A nanobody against a Sphingomonas RelE/ParE family toxin

The surface this nanobody covers is made of an exposed strand near the target's N-terminus and the helices beside it. Its middle is hydrophobic, rich in leucine and phenylalanine, and its rim carries glutamates and arginines. The target is the toxin of a type II toxin-antitoxin system.

Target sequence: MRAELSAAALRDLEAIERYWVPRDPDLYRDLTRALENTFEFLLDRPSAGSIVEKSSVRKWRIGRTPFLLFYRTKPDLLFVTRIRHQHQNWRRHN

Starting nanobody: QVQLQESGGGLVQAGGSLRLSCAASGNIDDFKWMGWYRQAPGKEREFVAAILGTRVFSYADSVKGRFTISRDNAKNTVYLQMNSLKPEDTAVYYCASRLSYYWGQGTQVTVSS

Here is the predicted structure of the unmutated complex.
Amino acid sequence: MRAELSAAALRDLEAIERYWVPRDPDLYRDLTRALENTFEFLLDRPSAGSIVEKSSVRKWRIGRTPFLLFYRTKPDLLFVTRIRHQHQNWRRHN
Amino acid sequence: QVQLQESGGGLVQAGGSLRLSCAASGNIDDFKWMGWYRQAPGKEREFVAAILGTRVFSYADSVKGRFTISRDNAKNTVYLQMNSLKPEDTAVYYCASRLSYYWGQGTQVTVSS
């Protein structure tokens, strides 16, 4: 099984980098390390994430970071829709 | 500090293939996310492909199905296999680390009709 980042998820990660690297580079390094570990786990257990209410989207907290991974599962594919900070109003965006 | 060195560019006929390489040196934690961008003359730099670890991918729509990004962790090297090349793929290709915080010097790819 492979994972793919949507264009939106890639832009989320780029925005996180642009904001946090100048302010807290250790947080960003922790996020990228935790992302890799998260995918190593989820690609073997794609149904582990909690279902977001009234959707086909699952969410998973990225290690001990304040970030959430939002994804859908398809045959042979874990499709990442968004990467959002847990204190953002992520339901505000369709 | 991460240093990035691209190689593998050149001149190729339309329909041909090239494989770009990006050798990374420095702290391994600084290149968990790696990617390729390209810039044609007079145009803005655009995203091509990215890889996190070995199993997480992202591709621009314009290259899906033709380009494949991969990684060899033993060599700290990221590859871009470019198949079915078109003249519109002509650009300088840049390797990037940490989503564009570190950039390579670029390698020219020229696709003739």

Residues are numbered sequentially along each chain, not by an antibody scheme. All structures and binding outcomes here are computer predictions rather than measurements.

At the start, the binder's CDR2 pairs with the target strand at A3 and L5 and reaches the hydrophobic L35 and F39. In CDR1, D29, D30 and K32 form salt bridges with target R33, R29 and E36, respectively, while CDR3 lies near target L13 and Y28. Each variant is compared with the baseline, the best design so far. Mutations are always in the binder.

The first variant, W33→F in CDR1, is predicted to bind better and becomes the baseline. The smaller ring keeps tryptophan's contact with target L13. Nearby, binder R98 gains a salt bridge with target E17 and no longer sits close to the like-charged R29, so the benefit may come from how CDR3 settles.

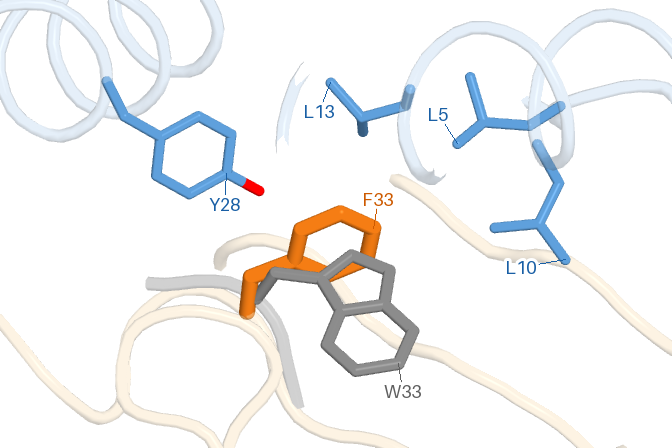
W33→F near target L5, L10, L13 and Y28, with the old side chain gray, the new one orange and target residues blue. Throughout, dashed lines are the polar contacts of just the one model drawn; the discussion ignores those that don't recur across predictions.

Next, L52→F in CDR2, with R98→N and S100→K in CDR3, comes out ahead in the prediction, and all are carried forward. Leucine touched target L35 and F39; the broader phenylalanine also reaches T32 and E36. N98 gives up arginine's salt bridges to target E14 and E17 and rests against Y28, while K100, replacing a serine with no steady contact, bridges to E14. Fuller hydrophobic packing is a plausible cause, but the credit cannot be divided.

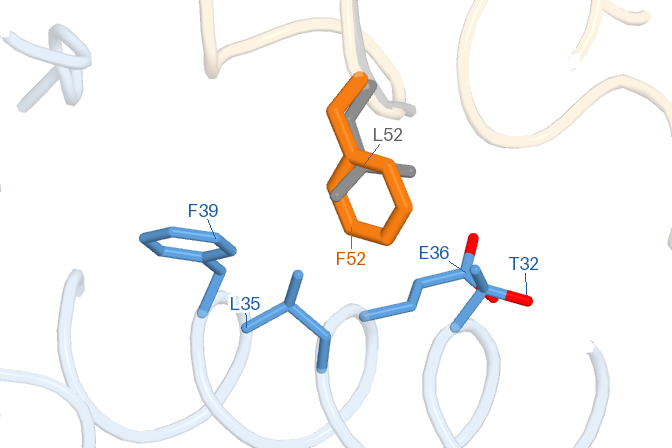
L52→F beside target T32, L35, E36 and F39.

S58→T in CDR2 is predicted to bind about equally well, so the baseline stays. Serine's hydrogen bond to the backbone of target L5 is lost, and threonine only grazes L5 and L10. That bond may be dispensable, or offset by small gains elsewhere.

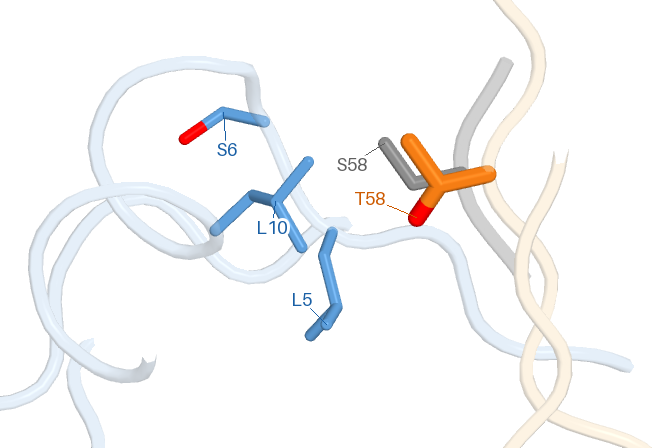
S58→T near target L5, S6 and L10.

K32→R in CDR1 with V56→L in CDR2 is expected to give a weaker binder and is dropped. Arginine keeps the salt bridge to target E36 but lies against R33, a like charge. Leucine keeps valine's contacts with target A3, L5 and F39 and adds E4. Repulsion or crowding could be responsible.

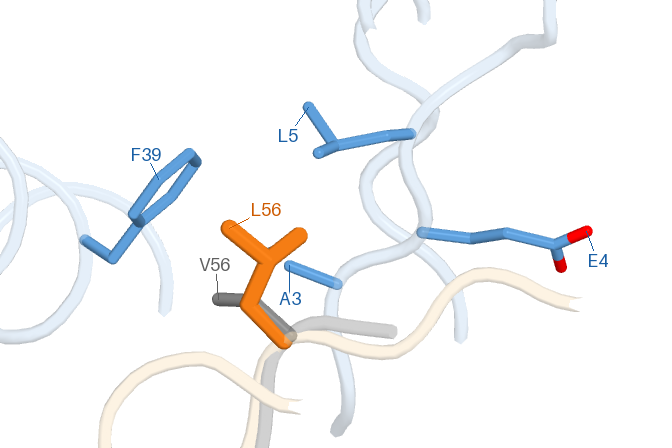
V56→L among target A3, E4, L5 and F39.

F33→W with S58→V is superior by the score and becomes the baseline. The restored tryptophan trades phenylalanine's contacts with target T32 and L35 for L5, keeping L13. Valine replaces serine's hydrogen bond with nonpolar contact against target L5 and L10. Since tryptophan trailed phenylalanine earlier, either valine supplies the gain or the preferred ring depends on its neighbors.

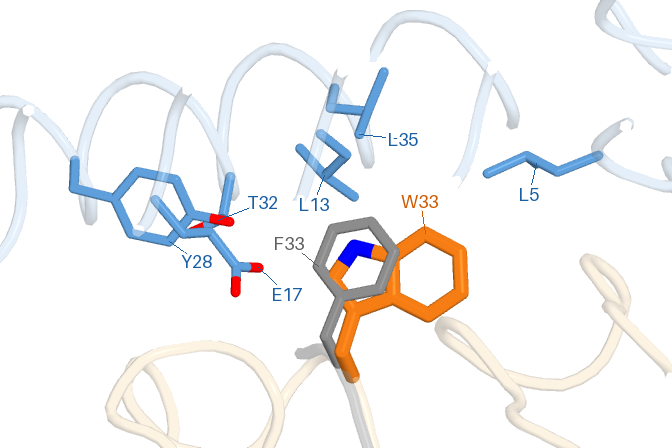
F33→W near target L5, L13, Y28, T32 and L35.

Combining W33→Y, F52→M and, in CDR3, Y101→N is predicted to bind far worse, and the baseline stands. Tyrosine loses tryptophan's hold on target L5 and L13, and flexible methionine merely brushes the patch that phenylalanine covered. Position 101 is marginal near target E17 either way. Binder D30 also loses its salt bridge, suggesting that a loosened center disturbs the rim.

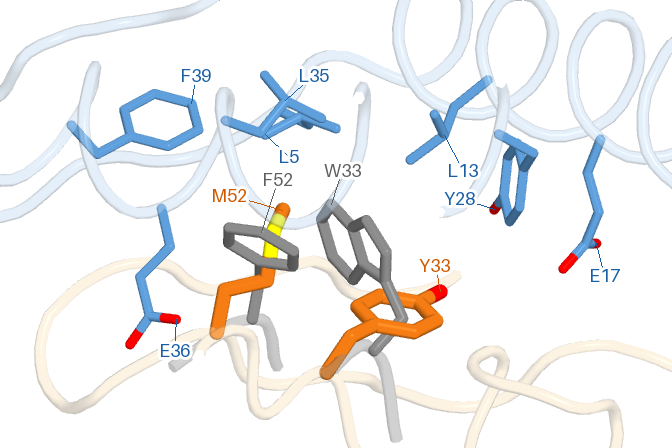
F52→M and W33→Y near target L5, L13, L35 and F39.

L99→H in CDR3 comes out far behind in the prediction and is discarded. In this baseline leucine only skims target E17, whereas histidine presses against L13, E14 and E17. Yet binder D29 and D30 lose their salt bridges, so the new contacts may come at the price of shifting the whole nanobody.

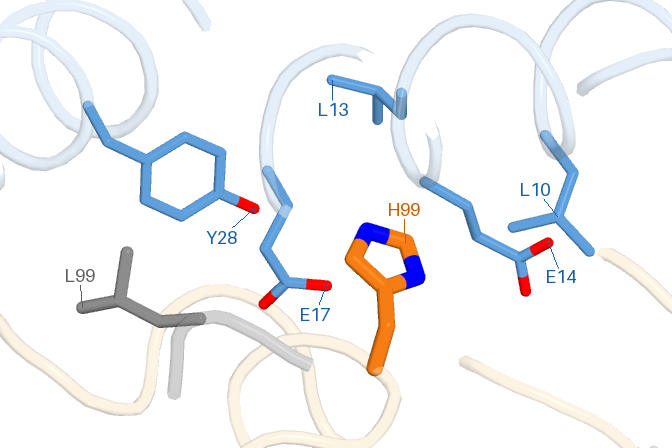
L99→H near target L13, E14 and E17, with the old binder laid onto the new pose.

D30→R with K32→Q, both in CDR1, is expected to be a much weaker binder and is not kept. The salt bridges to target R29 and E36 vanish, and neither replacement finds a steady partner. One mutation puts a positive charge near an arginine and the other removes a glutamate's counter-charge, so both may contribute.

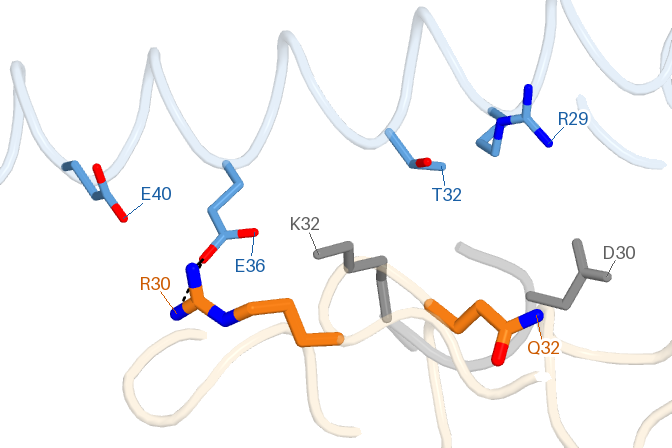
D30→R and K32→Q near target R29, T32, E36 and E40.

F57→G in CDR2 is inferior by the score, leaving the baseline unchanged. The backbone hydrogen bonds to target A3 and L5 survive, but the ring's contact with R2 is gone. The side chain evidently adds something to the strand pairing, and glycine's flexibility may cost as well.

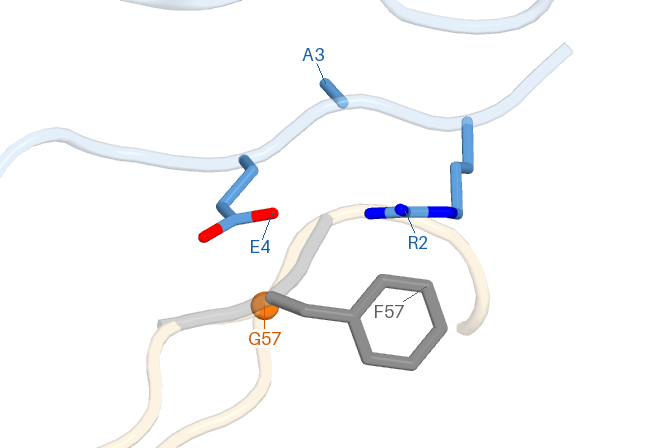
F57→G beside target R2, A3 and E4.

With D29→N in CDR1, the nanobody is predicted to bind worse, so aspartate stays. It lay against target R29 and R33 and formed a salt bridge with the latter; asparagine holds neither steadily. Because the side chains are nearly the same size, this points to the negative charge itself.

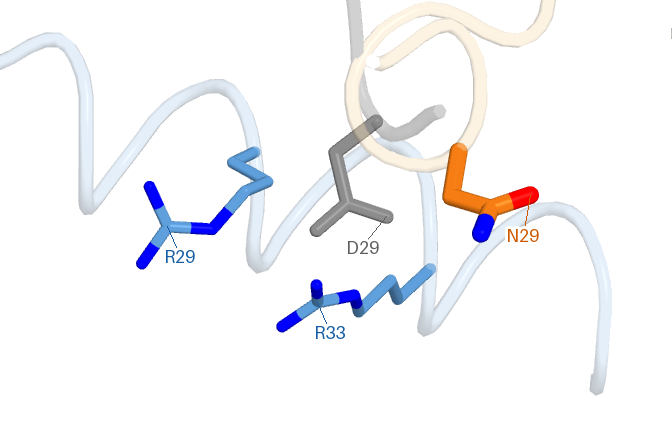
D29→N beside target R29 and R33.

W33→T falls far behind in the prediction and is set aside. Threonine makes no steady contact where tryptophan spanned target L5 and L13. Binder F52 moves toward L13 and away from T32, as though making up for the missing bulk.

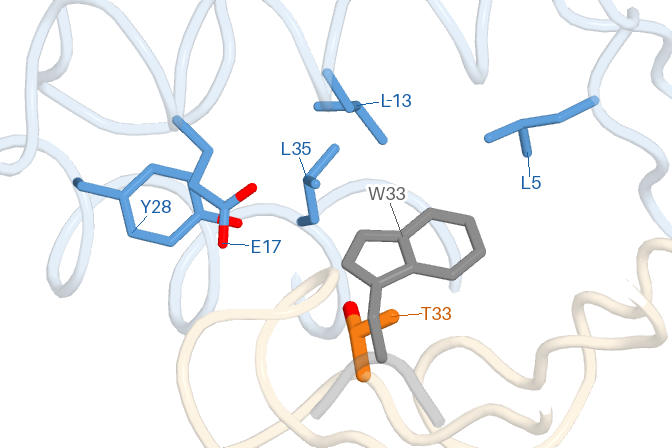
W33→T near target L5, L13, Y28 and L35.

V56→W with L99→I is far inferior by the score and is also dropped. Tryptophan spreads beyond valine's partners, target A3 and F39, as far as L43, L78 and V80, and isoleucine engages L13 and E17. However, binder R55 loses its backbone hydrogen bond to target A3. The large ring may pry the strands apart, though isoleucine could share the blame.

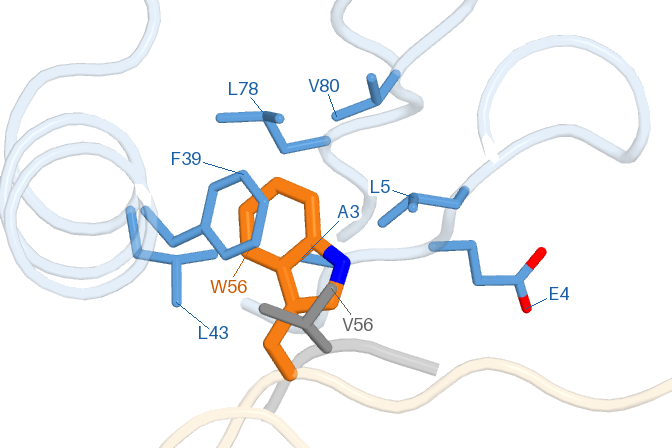
V56→W among target A3, L5, F39, L43, L78 and V80.

For L99→A, predicted binding is far worse, and leucine is retained. Alanine touches target E17, which leucine hardly did, but binder D29 loses its close contact with the target arginines and D30 its salt bridge. As with histidine, the damage appears in CDR1, hinting that leucine helps position the loops.

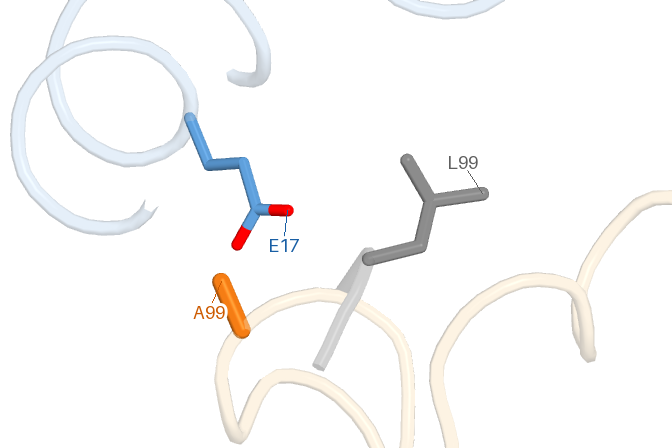
L99→A beside target E17, with the old binder laid onto the new pose.

F57→I with L99→F is expected to make a much weaker binder, so neither is adopted. Isoleucine, like glycine, keeps the strand pairing but loses target R2. F99 gains contact with target Y28 and a backbone hydrogen bond to E17. The contacts alone do not explain so large a drop.

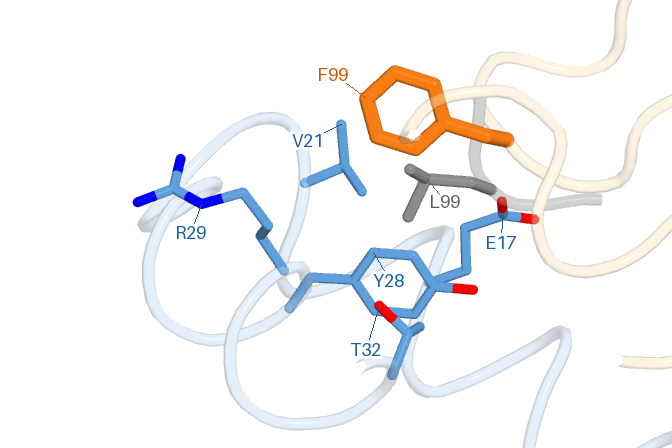
L99→F near target E17, V21, Y28 and T32.

L99→S with K100→S comes out far behind in the prediction and is discarded. S99 makes a backbone hydrogen bond to target E17, while position 100 has no steady contact with either residue, lysine's earlier salt bridge being absent from this baseline. Binder D29 loosens against target R33, again consistent with an indirect role for leucine.

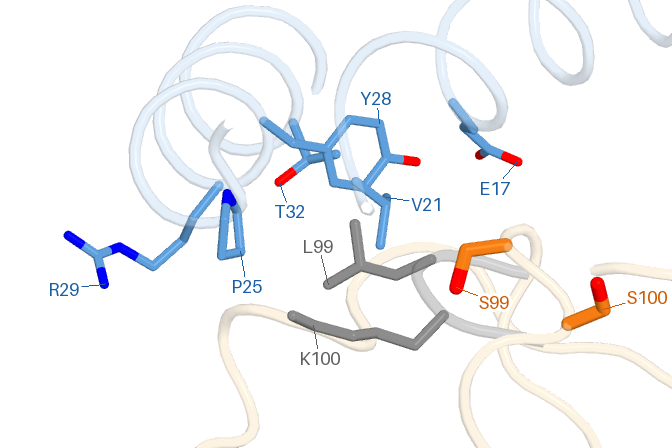
L99→S and K100→S near target E17, V21, P25 and Y28.

K32→L with Y101→V is predicted to bind worse and is not carried forward. Leucine touches target T32 but cannot replace lysine's salt bridge to E36. Valine sits more closely against target E17 and V21 than tyrosine did, which apparently does not compensate.

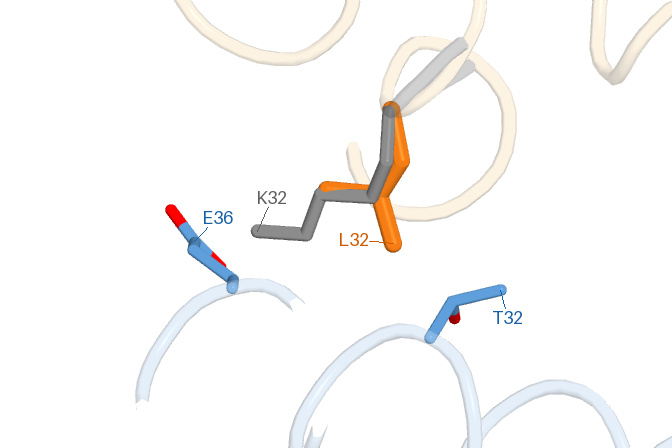
K32→L beside target T32 and E36.

N98→M with Y101→N in CDR3 is far inferior by the score, so the baseline holds. Position 98 only grazes target E17 before and after, and position 101 loses its faint contact there. The clearer losses are at binder D29 and D30, suggesting an effect transmitted through loop shape.

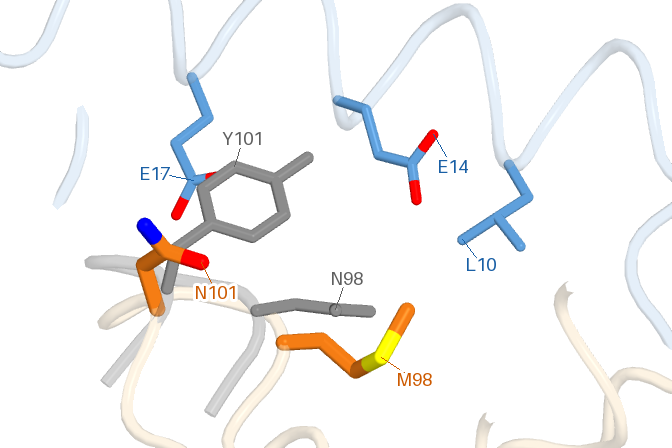
N98→M and Y101→N near target L10, E14 and E17.

Y101→P is expected to be a far weaker binder and is dropped. Little direct contact is lost, but binder D29 eases away from the target arginines and F52 from target T32. Proline restricts the backbone and lacks an amide hydrogen, which may distort the base of CDR3.

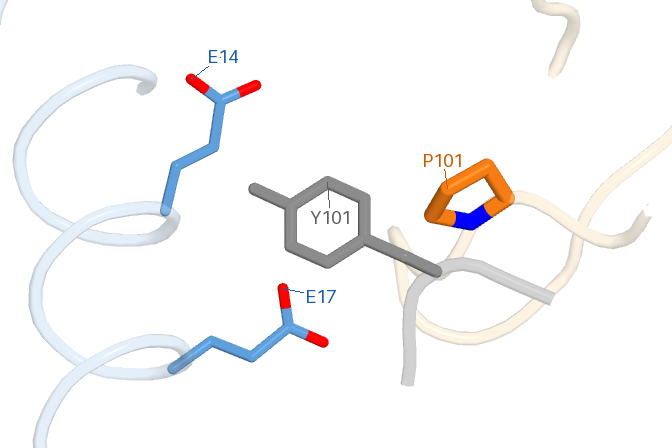
Y101→P near target E14 and E17.

The best design overall is the baseline established by F33→W with S58→V. It differs from the start by L52→F, S58→V, R98→N and S100→K, and is predicted to bind far better, with a confidently modelled interface.

Final nanobody: QVQLQESGGGLVQAGGSLRLSCAASGNIDDFKWMGWYRQAPGKEREFVAAIFGTRVFVYADSVKGRFTISRDNAKNTVYLQMNSLKPEDTAVYYCASNLKYYWGQGTQVTVSS

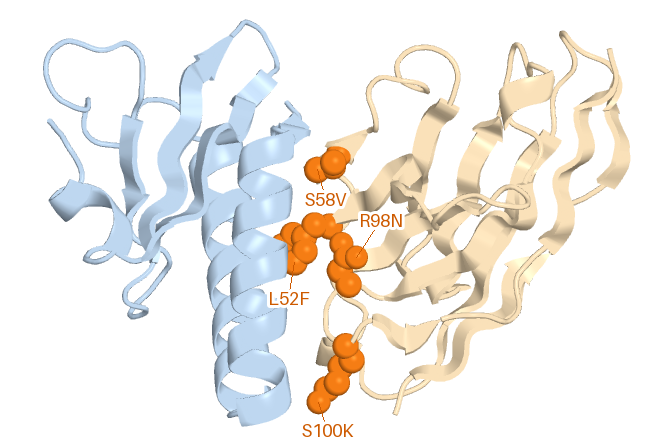
The final complex, with the target pale blue, the binder pale orange and side chains that differ from the start as orange spheres.

For this target, the predictions favor a binder that covers the hydrophobic center with tryptophan or phenylalanine at 33, phenylalanine at 52 and valine at 58, although the last two were only introduced alongside other mutations. They favor an intact CDR2 strand pairing through R55 and F57, with the latter's ring against target R2 and probably a compact valine at 56. At the rim, the preferred charges are aspartates at binder 29 and 30 facing target R33 and R29, and lysine at 32 facing target E36. Framework Y37, F47 and K64 also meet target E14, L10 and E4, but remain untested.

The predictions disfavor removing those rim charges, placing a small polar residue at 33, or replacing L99 and Y101, which seem to support the pose despite scarcely touching the target. Extra contacts do not appear worth having when they displace the strand pairing or the CDR1 salt bridges.